Target, an anti-sigma factor antagonist from a Spirochaetota bacterium: MNIKHEIKDRVLIISIEGELISPQALDTDKHIIALIEKEKKERVIIDLTKVDFIDSTGLGILVTIRLYCKKNKILFATVGVNEKIKRTFTVTEMTSFLNIHDTIDKLL

Starting binder, a nanobody (VHH) numbered sequentially along the chain: QVQLVESGGGLVQAGGSLRLSCAASGFTSGIIMTRWYRQAPGKEREWVAAISADGDETYYADSVKGRFTISRDNAKNTVYLQMNSLKPEDTAVYYCNVLYLTRSARVSQYWGQGTQVTVSA

Co-folded model of the target and the binder:
Amino acid sequence: MNIKHEIKDRVLIISIEGELISPQALDTDKHIIALIEKEKKERVIIDLTKVDFIDSTGLGILVTIRLYCKKNKILFATVGVNEKIKRTFTVTEMTSFLNIHDTIDKLL
Amino acid sequence: QVQLVESGGGLVQAGGSLRLSCAASGFTSGIIMTRWYRQAPGKEREWVAAISADGDETYYADSVKGRFTISRDNAKNTVYLQMNSLKPEDTAVYYCNVLYLTRSARVSQYWGQGTQVTVSA
Repeated sequence: MNIKHEIKDRVLIISIEGELISPQALDTDKHIIALIEKEKKERVIIDLTKVDFIDSTGLGILVTIRLYCKKNKILFATVGVNEKIKRTFTVTEMTSFLNIHDTIDKLL
Repeated sequence: QVQLVESGGGLVQAGGSLRLSCAASGFTSGIIMTRWYRQAPGKEREWVAAISADGDETYYADSVKGRFTISRDNAKNTVYLQMNSLKPEDTAVYYCNVLYLTRSARVSQYWGQGTQVTVSA
């Protein structure tokens, strides 16, 4: 599992590649929160375009980052969710909570 | 010990109102949101409304928008569902559900036992 980031103006974009599942996703929330604290941008976008699968651990990572952003008044969005993952989010009613969008273009 | 106690169900005529309550206790981990679901006889359980743990964010199913309002009282650790302009189609068992983050950072949920709402024509 790989994590990359880029900055576009006031936006920190964090791209995840691989699977957001236990055990390989452990500490991903800590890594990403450290990036957010370092870069101090007004908006964070989590790009899941290259993520193939998310389990309950992966959902917990996204929730943890989302709650950190809310506490610190950072705007949060999620993009690039495939149809398999969308069904997971819809079943758990998380689509609106994680502010899910199809592509990053509509957010920039 | 985790508990969810729903109350406020009953029989009401079409066009009437009811307020459901969901009192939560015993959660030692972070609550993410509290949700209401309903299940009519012979149908699958469907989502109705949700509210974030701090109360700042509310969400509604299209079938109830404008008629139902979800709210919370953090001092009482209670979530309410105000149901106005009730229709016979709203007849169901209404369930409270808490979505929470475990100590292992997993998303999990807990269901209440449900409360019956019956809307007569």

The site was largely helical. In the starting complex, Ile32 of the binder's CDR1 lay against target Val63 and Phe97, Met33 against Phe97, and Arg35 hydrogen-bonded to the backbone of target Thr92. Arg35 and framework Trp47 both rested on target Glu93. In CDR2, Asp54 paired with target Lys70, Glu57 paired with Arg66 and Lys70, and Tyr59 covered target Ser96. In CDR3, Leu99, Leu101, Arg106 and Val107 met target Met94, Gly60, Ser56 and Leu59, respectively.

Nothing was measured: all structures and effects on binding came from computation. Each mutant was built on the incumbent, the best design up to that point, and displaced it only if predicted to be better.

## Mutant 1

S52W, D56V and E57F, when placed in the incumbent, shifted predicted binding very unfavorably. No reliable pose emerged. Binder Ser52 and Asp56 had only grazed target Lys70, but Glu57 had formed salt bridges with it and Arg66. Exchanging acids for hydrophobic side chains probably suited this basic patch poorly.

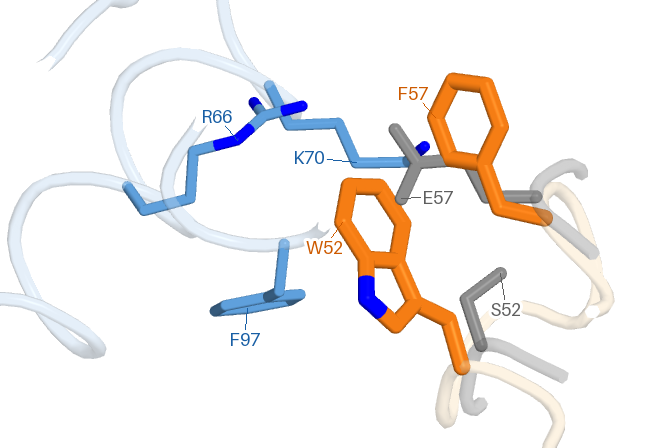
E57F and S52W near target Arg66, Lys70 and Phe97, with old side chains in gray, new ones in orange and target residues in blue. In every panel, a dashed line is a polar contact in that particular model; the text counts only contacts that most of the models share.

## Mutant 2

Modeled here were M33E and S104G, which appeared to impair binding. The pose became uncertain. Binder Ser104 had no stable contact, whereas Met33 had packed on target Phe97. A carboxylate beside that aromatic ring, and near target Glu93, was the likelier liability.

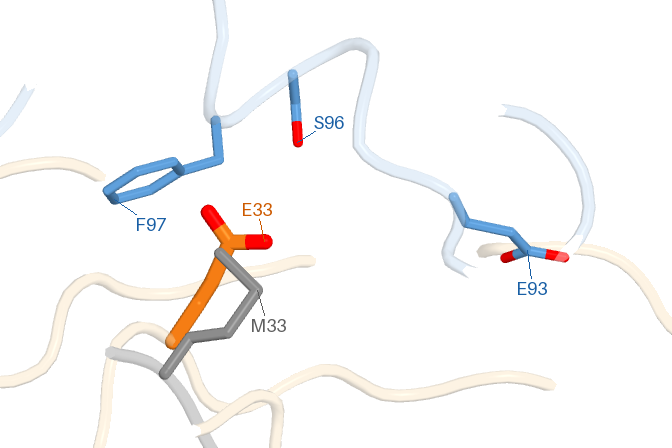
M33E with target Glu93, Ser96 and Phe97.

## Mutant 3

G30I with A105P seemed, in the prediction, to help binding. Binder Ala105 had only brushed target Ser56, Thr57 and Gly60; proline settled against Gly60 and Ile61. Its ring may have stiffened CDR3 while filling the space beside a side-chain-free glycine. Ile30 lightly touched target Leu67, where glycine had made no lasting contact, and binder Trp47 gained a hydrogen bond to target Glu93. Both replacements were carried forward.

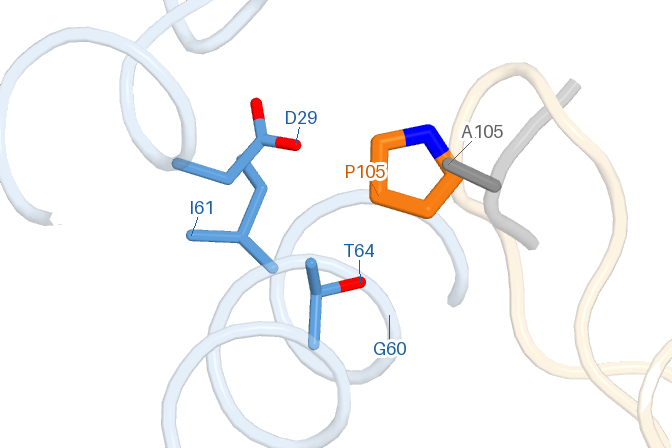
A105P with target Asp29, Gly60, Ile61 and Thr64.

## Mutant 4

Following D56T and S104G, predicted affinity rose relative to the incumbent. Binder Asp56, by then salt-bridged to target Lys70, gave way to a threonine that hydrogen-bonded to the same lysine. Gly104 skimmed target Leu26, and binder Trp47 lost its hydrogen bond. These contacts did not explain the gain, although glycine may have eased the turn before Pro105. This mutant became the incumbent.

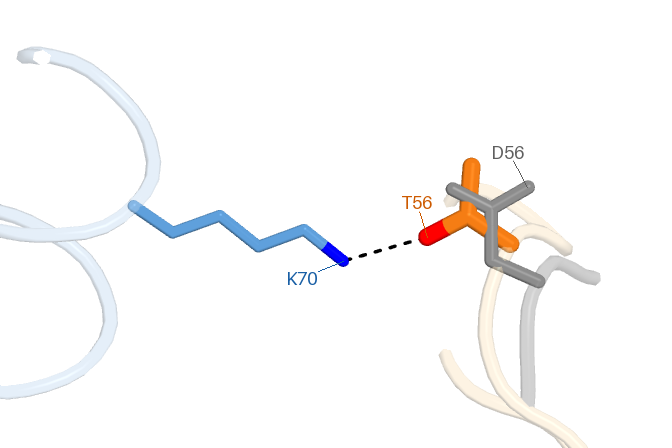
D56T with target Lys70.

## Mutant 5

Introduced into the incumbent, L99N and G104P moved predicted binding in an unfavorable direction. Binder Leu99 had packed on target Met94, which the polar asparagine hardly reached. Pro104 made no stable contact, and neighboring Pro105 lost its packing on target Asp29 and Ile61, suggesting that consecutive prolines distorted the loop.

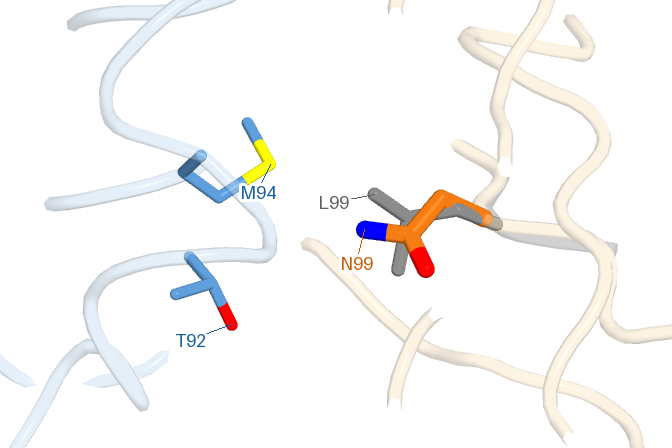
L99N with target Thr92 and Met94.

## Mutant 6

The modeled pair Y59N and P105G appeared to weaken binding. Asparagine barely reached target Ser96, which the tyrosine had covered. Gly105 made only glancing contacts in place of proline's packing on target Asp29, Gly60 and Ile61, and binder Leu101 came off target Val63. Either loss of surface could have been responsible.

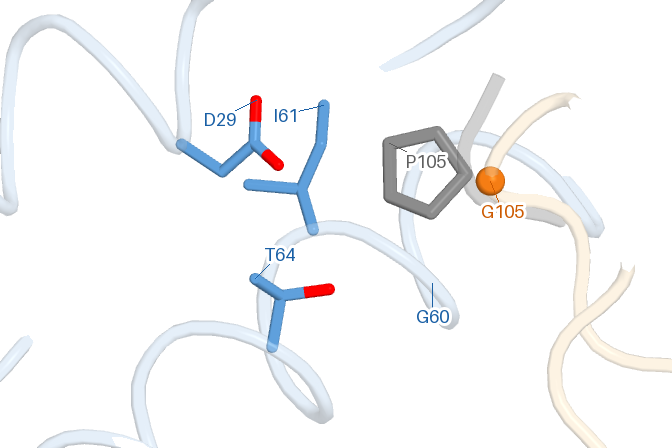
P105G with target Asp29, Gly60, Ile61 and Thr64.

## Mutant 7

P105R together with Q109E was predicted to hurt binding severely. Arg105 formed a salt bridge with target Asp29, but gave up the packing on Gly60 and Ile61 and approached the like charge of target Lys30. Binder position 109 made no steady contact before or after. The new ion pair apparently could not compensate for proline's fit.

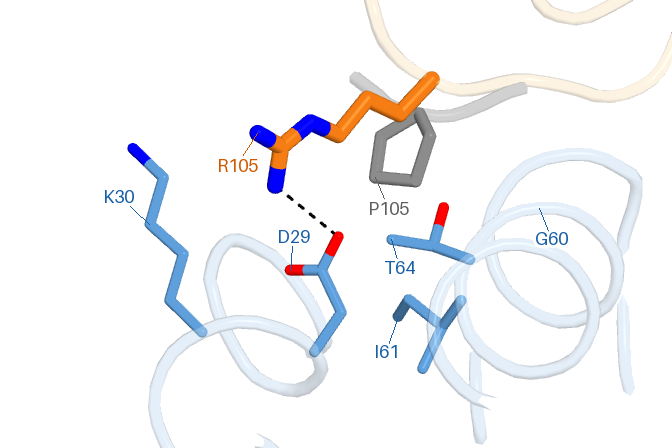
P105R with target Asp29, Lys30, Gly60, Ile61 and Thr64.

## Mutant 8

After Y59L and V107F, computed affinity fell far below the incumbent's. Leu59 of the binder still packed on target Ser96. Phe107 kept valine's backbone hydrogen bond to target Ser56 and its packing on target Leu59, and also pressed on Ser56, Thr92 and Met94. The contacts offered no clear explanation, though the ring may have crowded the site.

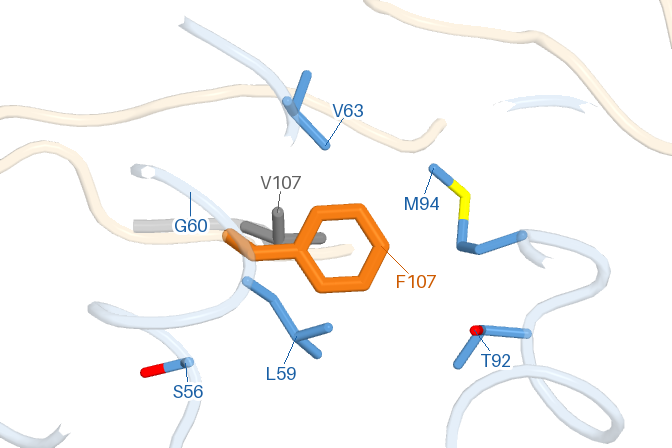
V107F with target Ser56, Leu59, Gly60, Val63, Thr92 and Met94.

## Mutant 9

Placing I32V, R35H and Y59I in the incumbent shifted modeled binding unfavorably. Val32 retained target Val63 and Phe97, and Ile59 retained target Ser96. His35 rested on target Glu93 without arginine's hydrogen bond to the Thr92 backbone, and binder Glu57 lost its salt bridge to target Lys70. The missing polar links were a plausible cause.

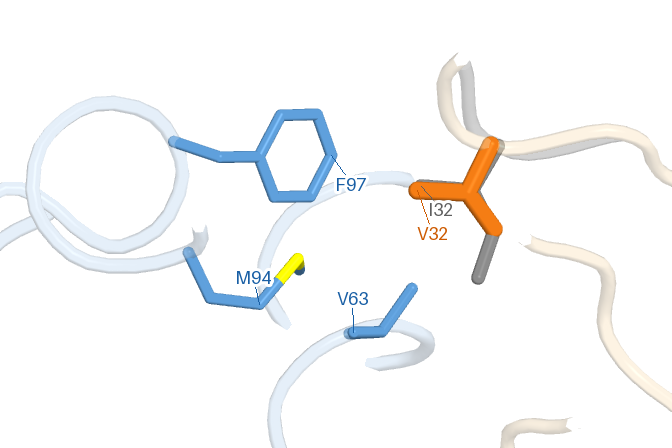
I32V with target Val63, Met94 and Phe97.

## Mutant 10

The model here carried M33G and Y59F, and binding appeared greatly impaired. Glycine abolished methionine's contact with target Phe97, whereas Phe59 packed on target Ser96 as tyrosine had. Uncovering Phe97 was the more evident cost, though loss of the tyrosine hydroxyl could have contributed.

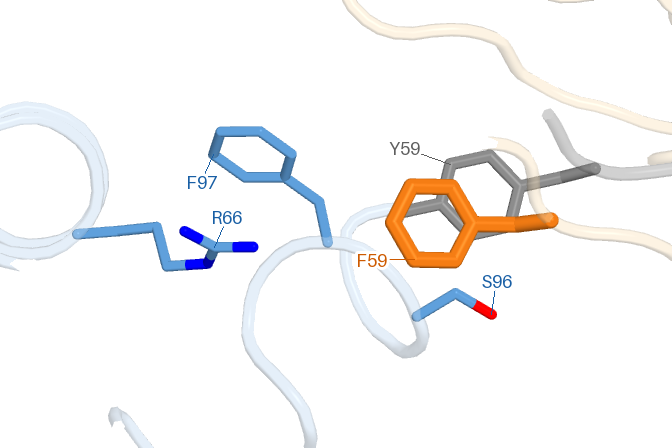
Y59F with target Arg66, Ser96 and Phe97.

## Mutant 11

R35L, L99V and P105Q together seemed to hurt predicted binding. Leu35 lay on target Glu93 but could not hydrogen-bond to Thr92, and the shorter Val99 only grazed target Thr92 and Met94. Gln105 traded proline's packing for hydrogen bonds to target Asp29 and Thr64. Those bonds, and new packing of binder Val107 on target Thr92, apparently did not offset the losses.

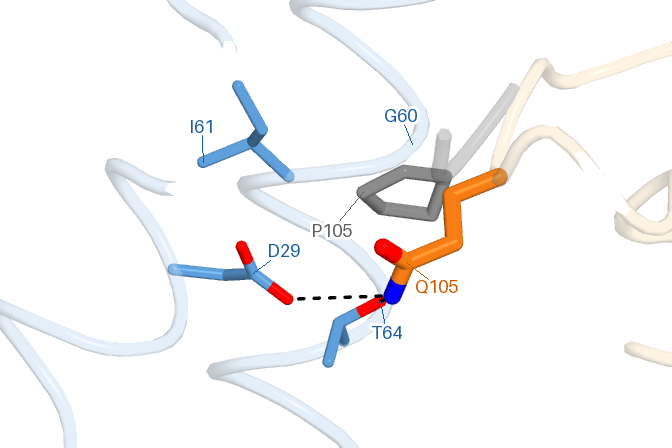
P105Q with target Asp29, Gly60, Ile61 and Thr64.

## Mutant 12

With M33Q, L99A and P105G, expected affinity dropped steeply from that of the incumbent. Gln33 stayed on target Phe97, but Ala99 scarcely touched target Met94 and Gly105 merely skimmed the surface around target Gly60. Binder Arg35 gained a hydrogen bond to the target's Glu93 backbone, probably too little to repay the lost nonpolar surface.

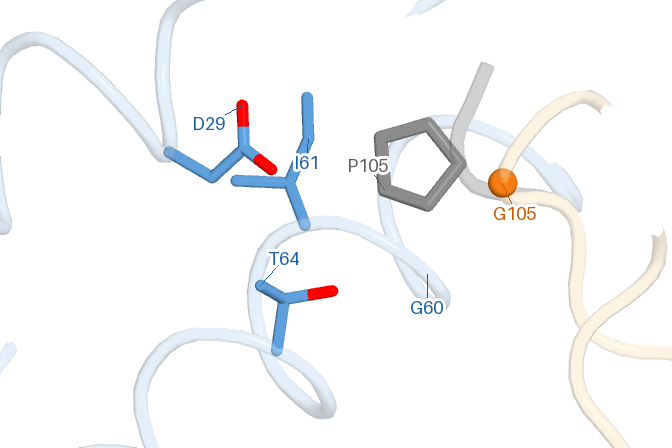
P105G with target Asp29, Gly60, Ile61 and Thr64.

## Mutant 13

P105I and R106G, once in the incumbent, changed predicted binding for the worse. Ile105 made backbone hydrogen bonds to target Ser56 and Thr57 instead of packing as proline had. Binder Arg106 had packed on both residues and hydrogen-bonded to Ser56; glycine only brushed them. Binder Trp47 regained its bond to target Glu93, but Leu101 left target Val63, suggesting that CDR3 had been reseated.

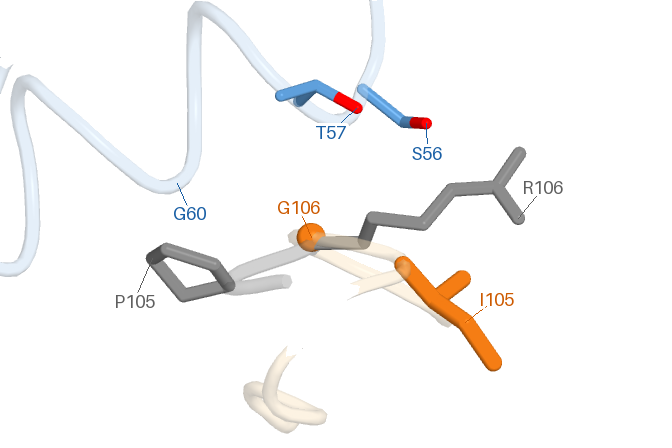
P105I and R106G with target Ser56, Thr57 and Gly60, the old binder laid onto the new pose.

## Mutant 14

R35T, Y59Q and P105A were modeled next and appeared to impair binding severely. No dependable pose was obtained. The replaced residues had engaged target Thr92, Ser96 and the Gly60 region, respectively, so weakening all three loops at once may have left too little anchorage.

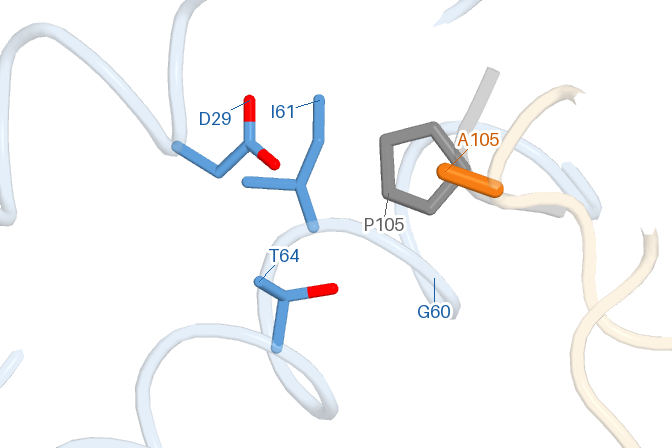
P105A with target Asp29, Gly60, Ile61 and Thr64.

## Mutant 15

M33Q with T56D seemed, by computation, to hurt binding. Gln33 packed on target Phe97 as methionine had, and Asp56 turned the hydrogen bond to target Lys70 back into a salt bridge. No lost contact explained the result; a polar amide may simply have been a poorer partner for the ring.

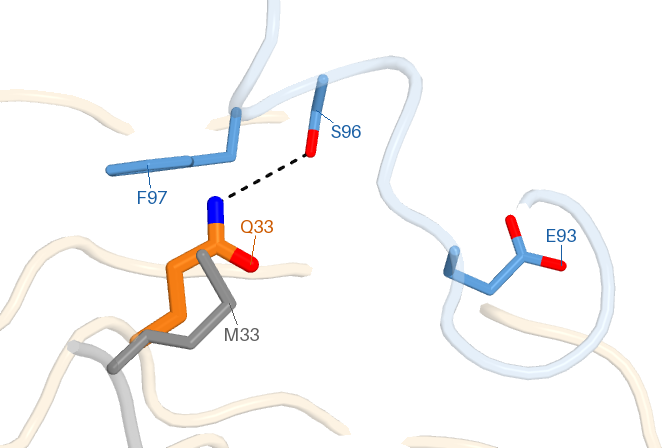
M33Q with target Glu93, Ser96 and Phe97.

## Mutant 16

Following I32K and T56W, predicted affinity decreased sharply against the incumbent. The complex could not be placed with confidence. Lysine brought a charge to where isoleucine had packed on target Val63 and Phe97, and bulky tryptophan replaced the hydroxyl bonded to target Lys70. Either could have disrupted docking.

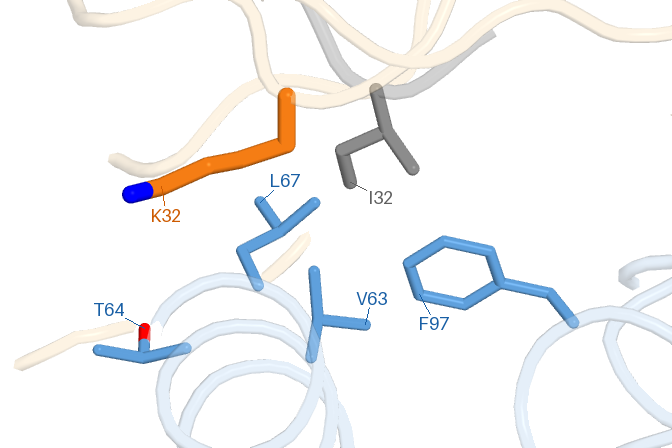
I32K with target Val63, Thr64, Leu67 and Phe97.

## Mutant 17

E57L, P105F and V107F, set into the incumbent, shifted computed binding very unfavorably. No trustworthy pose resulted. Leucine could not keep glutamate's salt bridges to target Arg66 and Lys70, and the aromatic rings may have been too large for the spaces that proline and valine had filled at target Gly60 and Leu59.

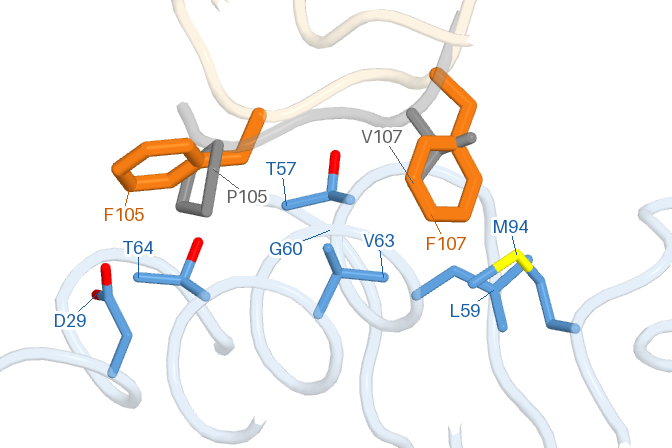
P105F and V107F with target Asp29, Thr57, Leu59, Gly60, Val63, Thr64 and Met94.

## Mutant 18

Modeled in this case were S52T, T56D and R103S, which appeared to enhance binding. Thr52 packed on target Phe97, where serine had made no steady contact, and Asp56 restored the salt bridge to target Lys70. Binder position 103 had no stable contact as either residue. Threonine's added methyl was a plausible contributor, though it was not tested alone. Since T56D also occurred in mutant 15, suspicion for that decline fell more on M33Q. This mutant became the incumbent.

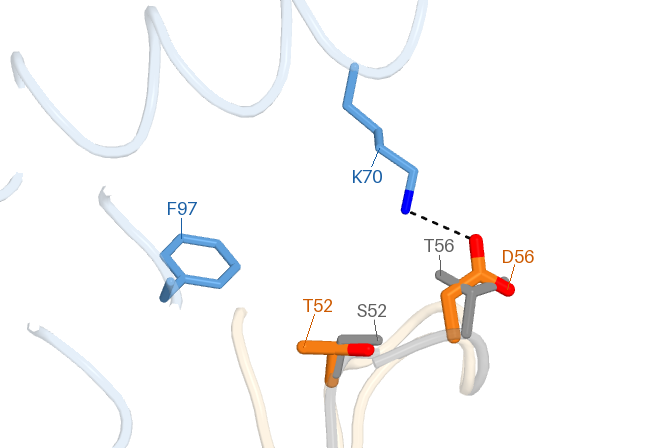
T56D and S52T with target Lys70 and Phe97.

## Final design and preferences of the site

Mutant 18 was the best design overall: QVQLVESGGGLVQAGGSLRLSCAASGFTSIIIMTRWYRQAPGKEREWVAAITADGDETYYADSVKGRFTISRDNAKNTVYLQMNSLKPEDTAVYYCNVLYLTSGPRVSQYWGQGTQVTVSA

It differed from the start by G30I, S52T, R103S, S104G and A105P, position 56 having returned to aspartate. Its predicted binding was far better than the starting design's, with moderate confidence in the interface.

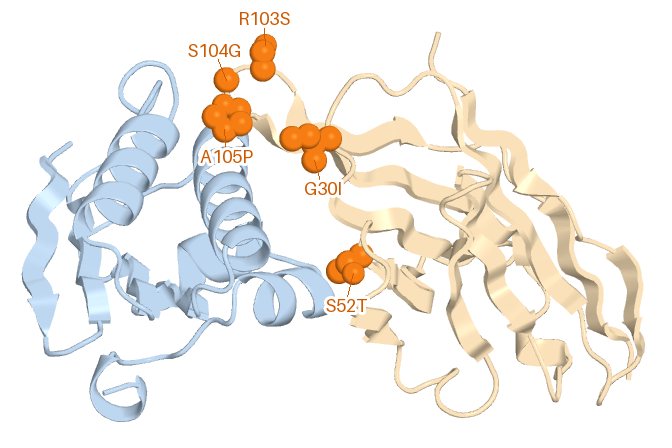
The final complex, with the target in pale blue, the binder in pale orange and side chains that differ from the start as orange spheres.

Because replacements always came in groups, preferences at single positions remained inferences. The predictions favored nonpolar cover for target Val63 and Phe97, supplied by binder Ile32, Met33 and Leu101 and the methyl of Thr52. At target Arg66 and Lys70 they favored acids at binder positions 54 and 57, with aspartate or threonine at 56. Target Glu93 was served by binder Arg35, which formed a salt bridge in the final model, and by Trp47 and Tyr59. Every mutant that replaced Arg35 or Tyr59 fared worse.

In CDR3, the predictions favored proline at 105 against target Asp29, Gly60 and Ile61, Arg106 against target Ser56 and Thr57, and a compact Val107 on target Leu59, its backbone bonded to Ser56. Leucine at 99 was also preferred, although its packing on target Met94 was not evident in the final model. The changes to avoid, on these predictions, were charged or amide side chains at 32 and 33, removal of the side chain at 33, bulky hydrophobic groups facing target Lys70, phenylalanine at 107, and trading the fit of Pro105 for new polar contacts.